Designing a nanobody against acyl-coenzyme A thioesterase THEM4

The target is THEM4: MAGPEDVLNGGIIATIIDCHSICTAIADAYRRENREINTKPFIWYVTASLKIDYLRPTPIAELVTLRSRIKEVKGKKTIVLCSLYSGDEERVKAEVVAVRVPVDMWYKG

The starting nanobody, numbered sequentially rather than by an antibody scheme, is: QVQLQESGGGLVQAGGSLRLSCAASGSGAEIHAMGWYRQAPGKQREFVAISALREEYYAGSVKGRFTISRDNAKNTVYLQMNSLEPEDTAVYYCNVVTEDDEYWGQGTQVTVSA

The two are predicted to dock like this:
């Protein structure tokens, strides 16, 4: 018997999309610089904007897949398009703005 | 076109505190990030702190002593600088990233005397 508890929480979806999109931006920057991931000097991005459209409920019981691509890179800004799928259906789509930070050493406050 | 107005710099003794402010005005463009950089004489500009969507990040040299904050209603970013050391002496620059472009302030001098 299914009810509202059988769907993935929207806040959890937002967290997953945010994390995946930032990782995508980081990997893209390493690729553009023809460098292995996690080599010095380190490349870091912070989330500046997260715009999410919840198109359909996301069933908890089904495997979810995230698919992302780089829409634009301009200076230290990268725009990532990220969609969450369950089966072949797009359940959520998002546009994430990531901003590159220069890193000597930094800490999350 | 965005204009940045920095304030709060000055002369302070080691161990003291200062609070920098930077107000952004001019364009209606969405602000994506606001931050602070600094440049000491003869050195390269270095990162200090950045405030983005829900997170703040700091350079290791200022962690625990500096706090960045924002007032989004005023499009203003602040840098609270505590336990200042002579090595913090620099021109501090506001940096704002909008949906259209990146902007830099003219800088405000911070001088920390022994």
């Amino acid at each position: 018997m299914a009810g509202p508890e059988d769907v993935l929480n929207g806040g959890i979806i937002a967290t997953i999309i945010d994390c995946h999109s930032i990782c995508t931006a980081i990997a893209d920057a390493y690729r553009r610089e023809n460098r292995e991931i996690n080599t010095k000097p380190f490349i870091w991005y912070v989330t500046a904007s997260l715009k999410i459209d919840y198109l359909r409920p996301t069933p908890i019981a089904e495997l979810v897949t995230l698919r992302s691509r780089i829409k634009e890179v301009k200076g230290k800004k990268t725009i990532v398009l990220c969609s969450l799928y369950s089966g072949d259906e797009e359940r959520v789509k998002a546009e994430v703005v990531a901003v590159r930070v220069p890193v000597d050493m930094w800490y999350k406050g | 076109q965005v204009q940045l107005q920095e304030s709060g710099g000055g002369l302070v003794q080691a161990g003291g505190s200062l609070r920098l402010s930077c107000a952004a005005s001019g364009s209606g463009a969405e602000i994506h990030a606001m931050g602070w950089y600094r440049q000491a004489p003869g050195k390269q500009r270095e990162f200090v702190a950045i405030s983005a969507l829900r997170e703040e990040y700091y350079a290791g040299s200022v962690k625990g002593r500096f706090t960045i904050s924002r007032d989004n209603a005023k499009n203003t970013v602040y840098l609270q600088m505590n336990s200042l050391e002579p090595e913090d002496t620099a021109v501090y620059y506001c940096n704002v990233v909008t949906e259209d472009d990146e902007y830099w302030g003219q800088g405000t001098q911070v001088t920390v005397s022994a």

All structures here are computed, and each effect on binding is a model's judgement of the interface, not a measurement.

What happens with Ala52→Ile, Tyr57→Ser and Tyr58→Met in the binder's CDR2 loop? Ala52 touches target Val46, Tyr57 touches target Val46 and Trp106, and Tyr58 pairs its backbone with target Tyr107. Predicted affinity is far lower, so the starting design remains the template, the best design so far. No reliable pose emerges, though isoleucine may be too bulky beside Val46.

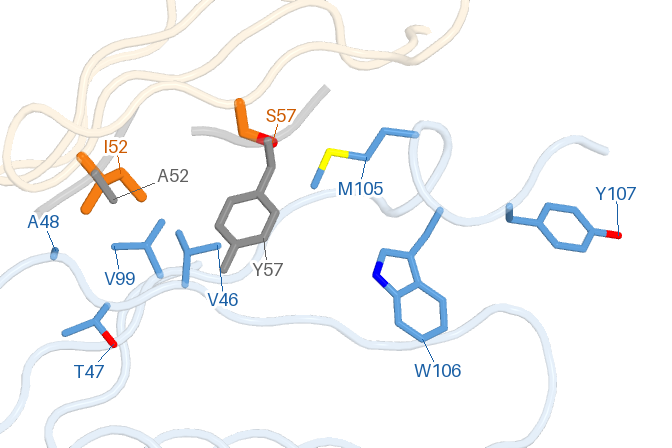
Ala52→Ile and Tyr57→Ser near target Val46 and Trp106, with old side chains gray, new ones orange and target residues blue. Here and below, any dashes link polar atoms that lie close in one sampled model; the discussion ignores those that don't recur across predictions.

How do Leu53→Tyr and Tyr57→His in CDR2 fare with Thr98→Ile in CDR3? Leu53 lies against target strand residues Thr47, Ala48 and Ser49, sharing a backbone hydrogen bond with Thr47, while Thr98 grazes target Lys77. The predicted effect is negative. The model cannot place this mutant with confidence; tyrosine may fit the strand less well than leucine.

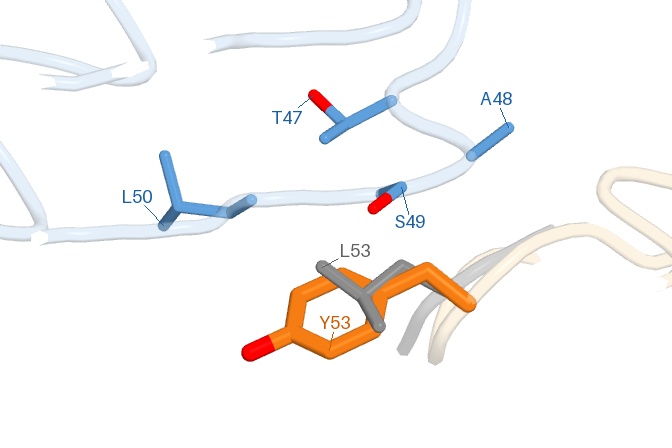
Leu53→Tyr beside target Thr47 to Leu50.

What about Glu30→Gly in CDR1 with Ile50→Arg and Arg54→Trp in CDR2? Glu30 and Arg54 form salt bridges with target Lys51 and Asp18, respectively, and Ile50 touches target Val101. This mutant is expected to be a weaker binder. Its pose is uncertain, but removing those bridges and putting a charge beside valine could both hurt.

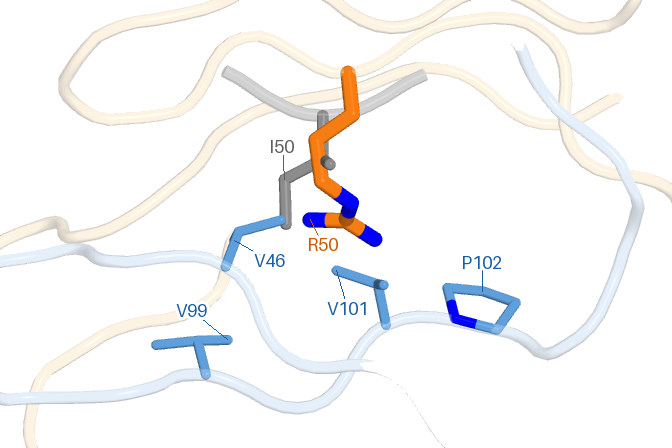
Ile50→Arg near target Val46, Val99 and Val101.

What follows from His32→Glu in CDR1, Tyr57→Ser, and Glu102→Gln in CDR3? His32 rests on target Ala48 and Val97, and Glu102 forms a salt bridge with target Lys76. Predicted affinity is about the same, and the template stays. The binder adopts a different pose: Glu32 pairs with target Lys77 and touches Val99, Gln102 meets target Pro102, and Ser57 only brushes Val46. New contacts may offset lost ones.

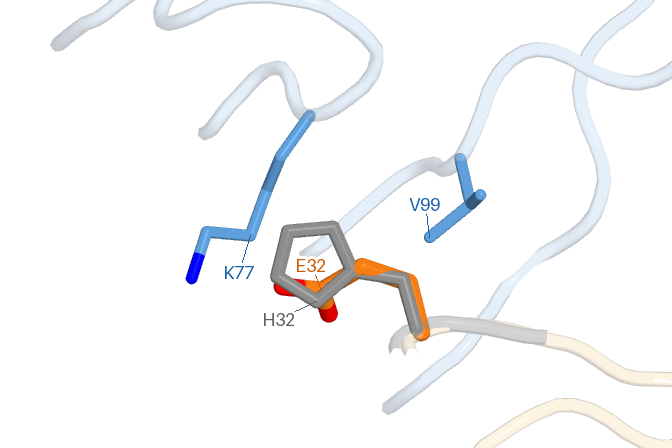
His32→Glu with target Lys77 and Val99, the old binder overlaid on the new pose.

How does the complex respond to Val97→Leu and Glu99→Arg in CDR3? Binder Val97 just reaches target Lys76 and Val99, and Glu99 has a backbone hydrogen bond to target Lys77. The predicted effect is neutral, and neither mutation is kept. Leu97 sits more closely against Lys76 and Val99, and Arg99 retains the hydrogen bond. However, Arg99 approaches the like charge of target Lys51 and binder Glu102 loses its packing against Lys76, perhaps cancelling any gain.

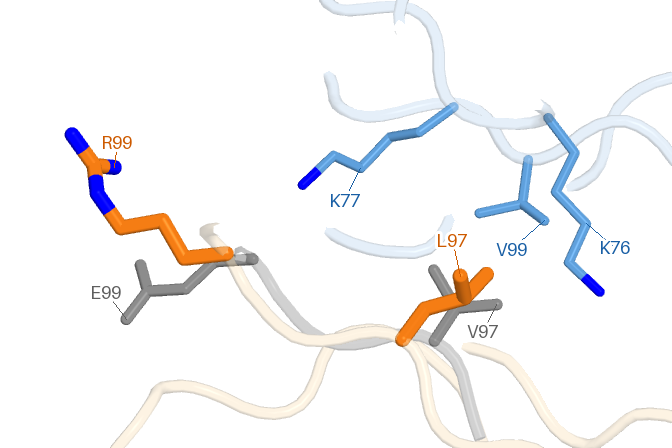
Glu99→Arg and Val97→Leu near target Lys76, Lys77 and Val99.

What do Ile50→Thr, Tyr57→Phe and Thr98→Ser do? Ile50 and Tyr57 cover hydrophobic target residues, including Val101 and Val46, whereas Thr98 makes little contact. The mutations are predicted to destabilize the complex. With no dependable pose, one guess is that smaller, polar threonine covers Val101 poorly.

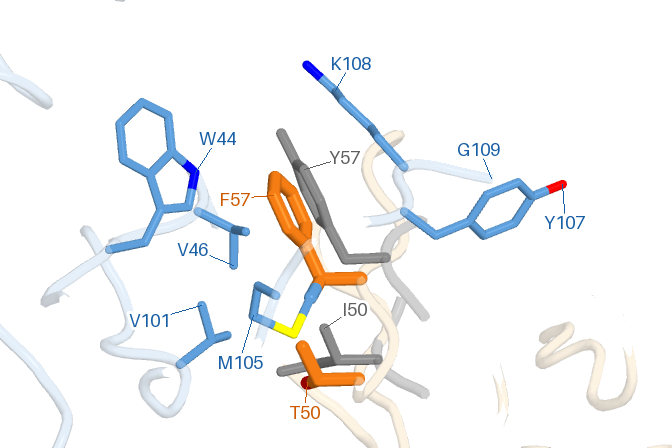
Tyr57→Phe and Ile50→Thr near target Val46, Val101 and Tyr107.

What if Ala52→Gly accompanies Asn95→Arg and Val97→Ile in CDR3? Ala52 touches target Val46, and Asn95 hydrogen-bonds to target Lys76, which binder Val97 grazes. By the model, this mutant is less likely to bind. Its placement is unresolved, but arginine could repel Lys76, and glycine has no side chain to offer Val46.

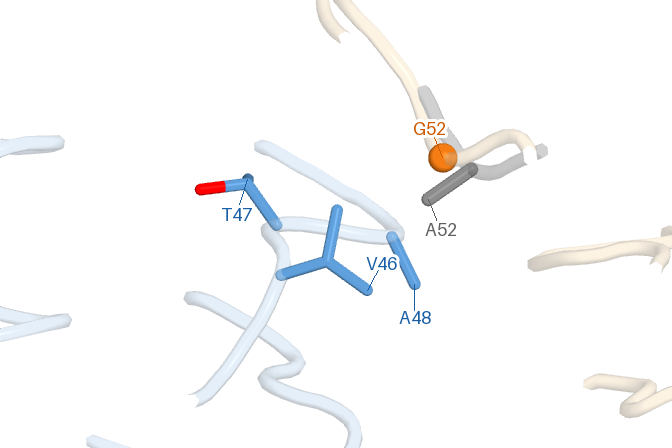
Ala52→Gly beside target Val46, Thr47 and Ala48.

How do Ile50→Leu and Tyr58→Val compare with the template? Ile50 contacts target Val101, and Tyr58 bonds to target Tyr107 through the backbone. Predicted affinity is lower. There is no trustworthy pose, and the old contacts do not explain the drop.

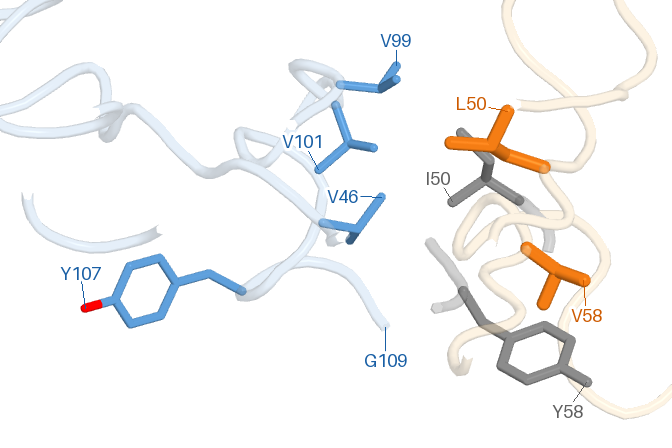
Ile50→Leu and Tyr58→Val near target Val101 and Tyr107.

What happens when His32→Glu comes with Glu55→Asp and Ala59→Leu in CDR2? His32 lies on target Ala48 and Val97, Glu55 has no regular partner, and Ala59 skims target Met105. A weaker binder is expected, and no clear pose appears. Glu32 is tolerated in an earlier mutant, so the accompanying mutations probably matter.

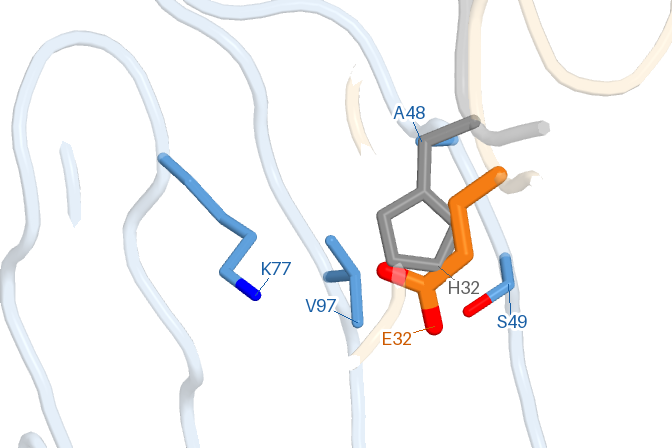
His32→Glu near target Ala48, Ser49, Lys77 and Val97.

What about Leu53→Pro, Tyr57→Trp and Asn95→Ser? Leu53 pairs with the backbone of target Thr47, Tyr57 touches target Val46 and Trp106, and Asn95 bonds to target Lys76. The predicted effect is negative. The pose is in doubt, but proline lacks an amide hydrogen and restricts the backbone, which could spoil the pairing with Thr47.

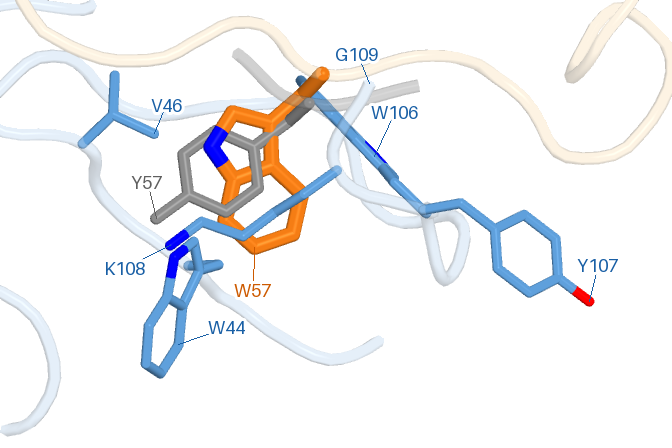
Tyr57→Trp near target Trp44, Val46 and Trp106.

How does Asn95→Ser fare alongside Tyr58→Arg? The original residues hydrogen-bond to target Lys76 and Tyr107, respectively. The model finds binding less likely and offers no firm pose. Serine may be too short to reach Lys76, though its effect cannot be separated from the arginine's.

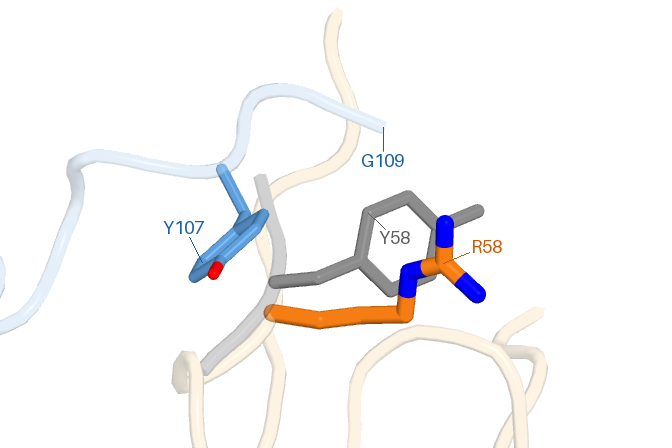
Tyr58→Arg near target Tyr107 and Gly109.

What follows from Arg54→Tyr, Tyr57→Pro and Glu99→Arg? Arg54 pairs with target Asp18, Tyr57 covers target Val46 and Trp106, and Glu99 has its backbone hydrogen bond to target Lys77. Predicted affinity is far higher, and this mutant becomes the template. Tyr54 rests on target Thr47, while Pro57 only grazes Val46. Arg99 keeps the hydrogen bond, lies against target Ile79 and forms a salt bridge with target Glu95, despite nearby Lys71. Elsewhere, binder His32 gains target Ser49, while binder Ile50 leaves Val101. Arginine's long chain and positive tip plausibly suit Ile79 and Glu95, but it also appears in a neutral mutant without these contacts, so the CDR2 mutations may help position it.

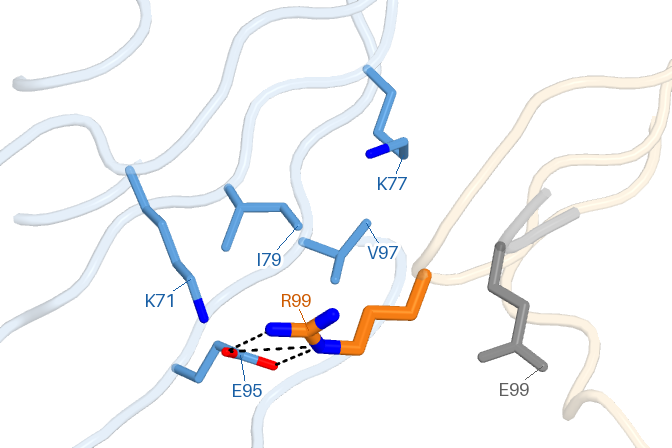
Glu99→Arg among target Lys71, Lys77, Ile79 and Glu95.

What do Ala33→Pro in CDR1, Ile50→Thr and Pro57→Lys do to this template? Ala33 skims target Ala48 and Val99, Ile50 now rests on Val99, and Pro57 grazes target Val46. They are predicted to destabilize the complex greatly. No convincing pose results; polar side chains may suit these valines poorly, or proline may distort CDR1.

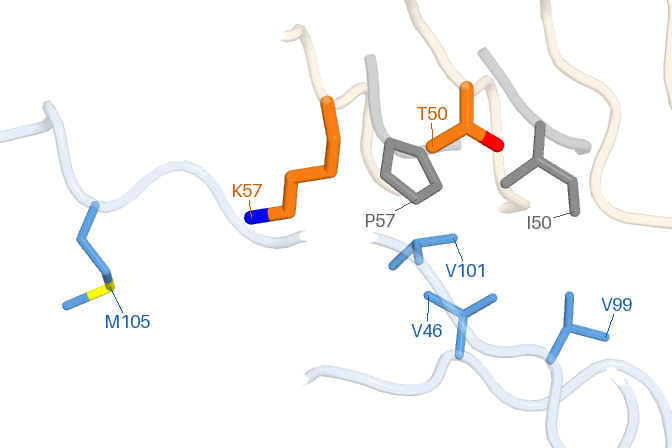
Pro57→Lys and Ile50→Thr near target Val46, Val99 and Met105.

What about Tyr54→Lys with Tyr58→Met? Tyr54 lies on target Thr47, and Tyr58 now brushes target Met105. This is expected to be a much weaker binder, with no settled pose. Such modest contacts hardly explain the loss, though the rings might support CDR2's shape.

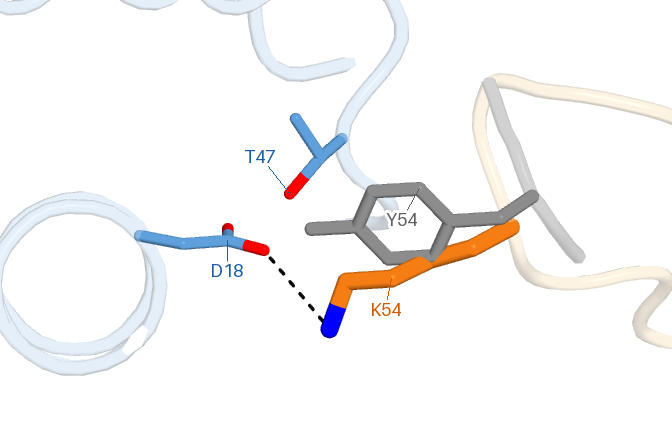
Tyr54→Lys near target Asp18 and Thr47.

How do His32→Leu and Val97→Leu fare? His32 touches target Ala48, Ser49 and Val97, while the binder's own Val97 touches target Lys77 and Val99. The pair is predicted to stabilize the complex and joins the template. Leu32 keeps histidine's partners, and Leu97 keeps Lys77. Binder Glu30 regains its salt bridge to Lys51, framework Tyr37 hydrogen-bonds to Lys76, and Glu55 meets target Tyr107, although Ala52 loosens from Val46. Leucine may better match the largely nonpolar patch facing position 32, but neither mutation is tested alone.

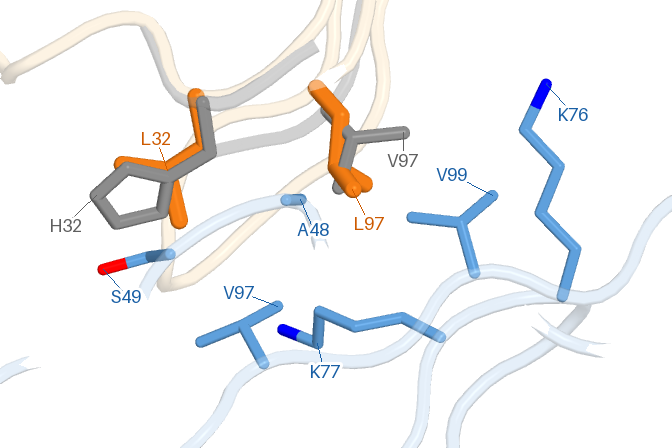
His32→Leu and Val97→Leu near target Ala48, Ser49, Lys77 and Val97.

What happens with Ala52→Arg, Ala59→Trp and, in CDR3, Asp100→Glu? Ala52 lightly contacts target Val46 to Ala48, while Ala59 and Asp100 have backbone hydrogen bonds to target Trp106 and Lys74, respectively. The predicted effect is strongly negative. The model finds no secure placement, perhaps because large side chains crowd the spaces that alanine occupies.

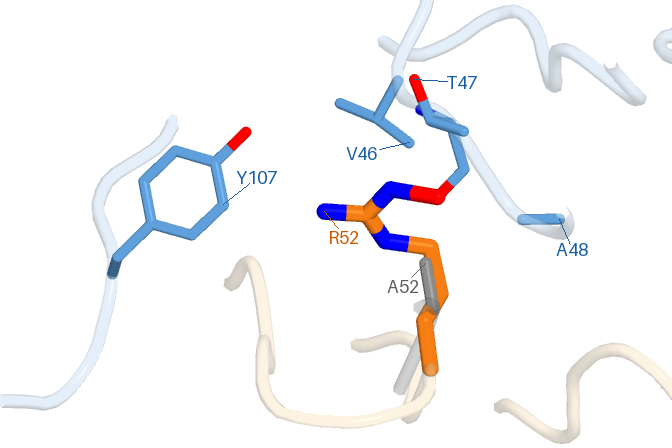
Ala52→Arg near target Val46, Thr47, Ala48 and Tyr107.

What if Glu30→Gly and Glu55→Gly accompany the reversal Leu97→Val? Glu30 pairs with target Lys51, Glu55 lies against target Val46 and Tyr107, and Leu97 touches target Lys77. By the model, binding is far less likely. The pose is unreliable, but the glycines remove contacting side chains and may loosen their loops.

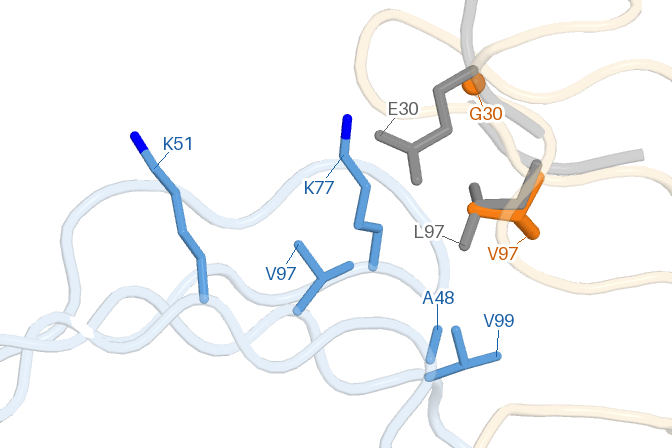
Leu97→Val and Glu30→Gly near target Lys51, Lys77 and Val99.

How do Leu53→His, Ala59→Trp and Asp100→Arg compare? Leu53 spans target Thr47 to Leu50, Ala59 bonds to target Trp106, and Asp100 to target Lys74. Predicted affinity is much lower. His53 and Arg100 keep their backbone hydrogen bonds, but His53 covers only Thr47 and Ala48. Trp59 meets target Pro102 and Asp104, and both it and binder Tyr58 lose their bonds to Trp106. Poorer strand coverage and a disturbed grip on that target loop are plausible causes.

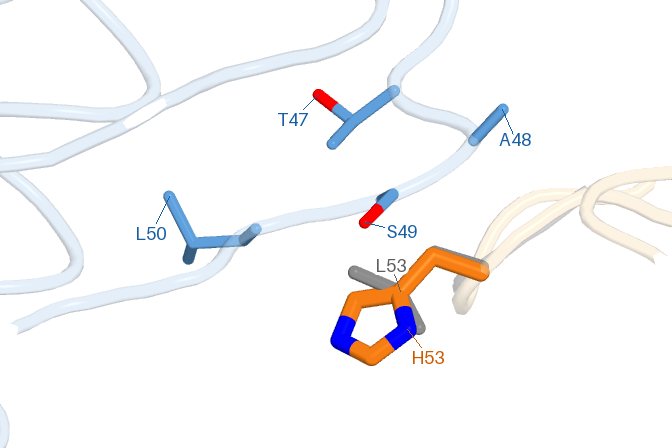
Leu53→His beside target Thr47 to Leu50.

What do Glu55→Asp and Pro57→Leu do? Glu55 touches target Val46 and Tyr107, and Pro57 now rests on target Met105 and Tyr107. A weaker binder is expected. Leu57 reaches target Val46, Val101 and Met105, but shorter Asp55 only grazes Val46 and Lys108. Binder Tyr58 loses its packing on Trp106, framework Thr67 its bond to Lys108, and Arg99 its contact with Ile79. These losses may outweigh the added hydrophobic contact.

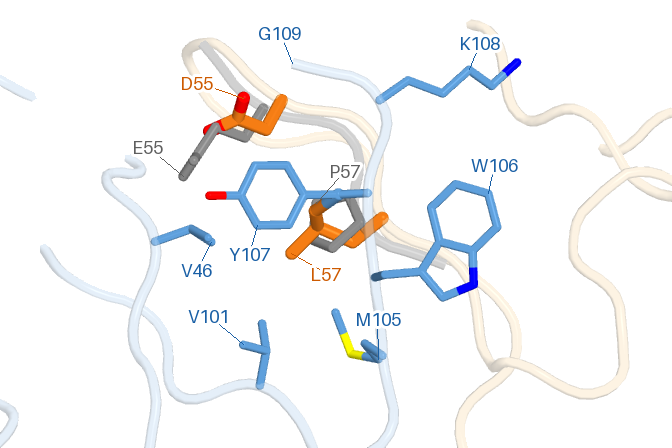
Pro57→Leu and Glu55→Asp near target Val46, Val101, Met105 and Tyr107.

The best design overall carries His32→Leu, Arg54→Tyr, Tyr57→Pro, Val97→Leu and Glu99→Arg: QVQLQESGGGLVQAGGSLRLSCAASGSGAEILAMGWYRQAPGKQREFVAISALYEEPYAGSVKGRFTISRDNAKNTVYLQMNSLEPEDTAVYYCNVLTRDDEYWGQGTQVTVSA

Its predicted affinity is far higher than the starting design's, and its interface is modelled with moderate confidence.

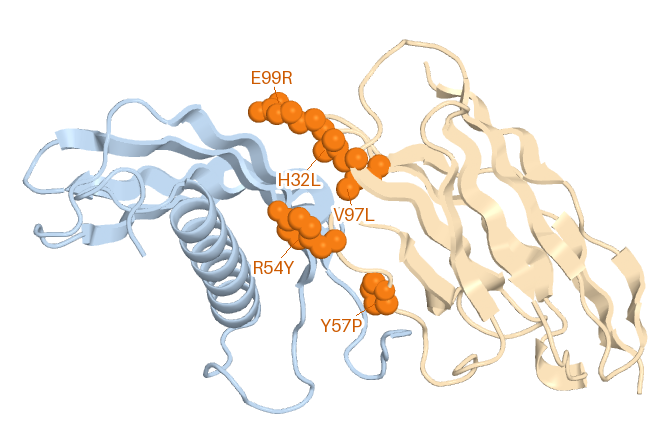
The final complex, with the target pale blue, the binder pale orange and side chains that differ from the start as orange spheres.

Against THEM4, the predictions favor medium-sized hydrophobic side chains, binder Leu32 and Leu53, over the target strand around Ala48, with a backbone hydrogen bond to Thr47. They favor acidic or hydrogen-bonding partners for the target's lysines: Glu30 for Lys51, Asp100 and Asp101 for Lys74, and Tyr37, Asn95 and Glu102 for Lys76. Binder Leu97 lies against target Lys77, and Arg99 supplies a long, positive side chain for target Ile79 and Glu95. Binder Pro57 to Gly60 hold the target loop from Asp104 to Lys108 through packing and backbone bonds, helped by Glu55.

The predictions disfavor bulk at binder positions 52 and 59, glycine at 30 and 55, and replacement of Ile50, Leu53, Tyr58 or Asn95. Because every mutant combines mutations, these preferences are inferences from combinations.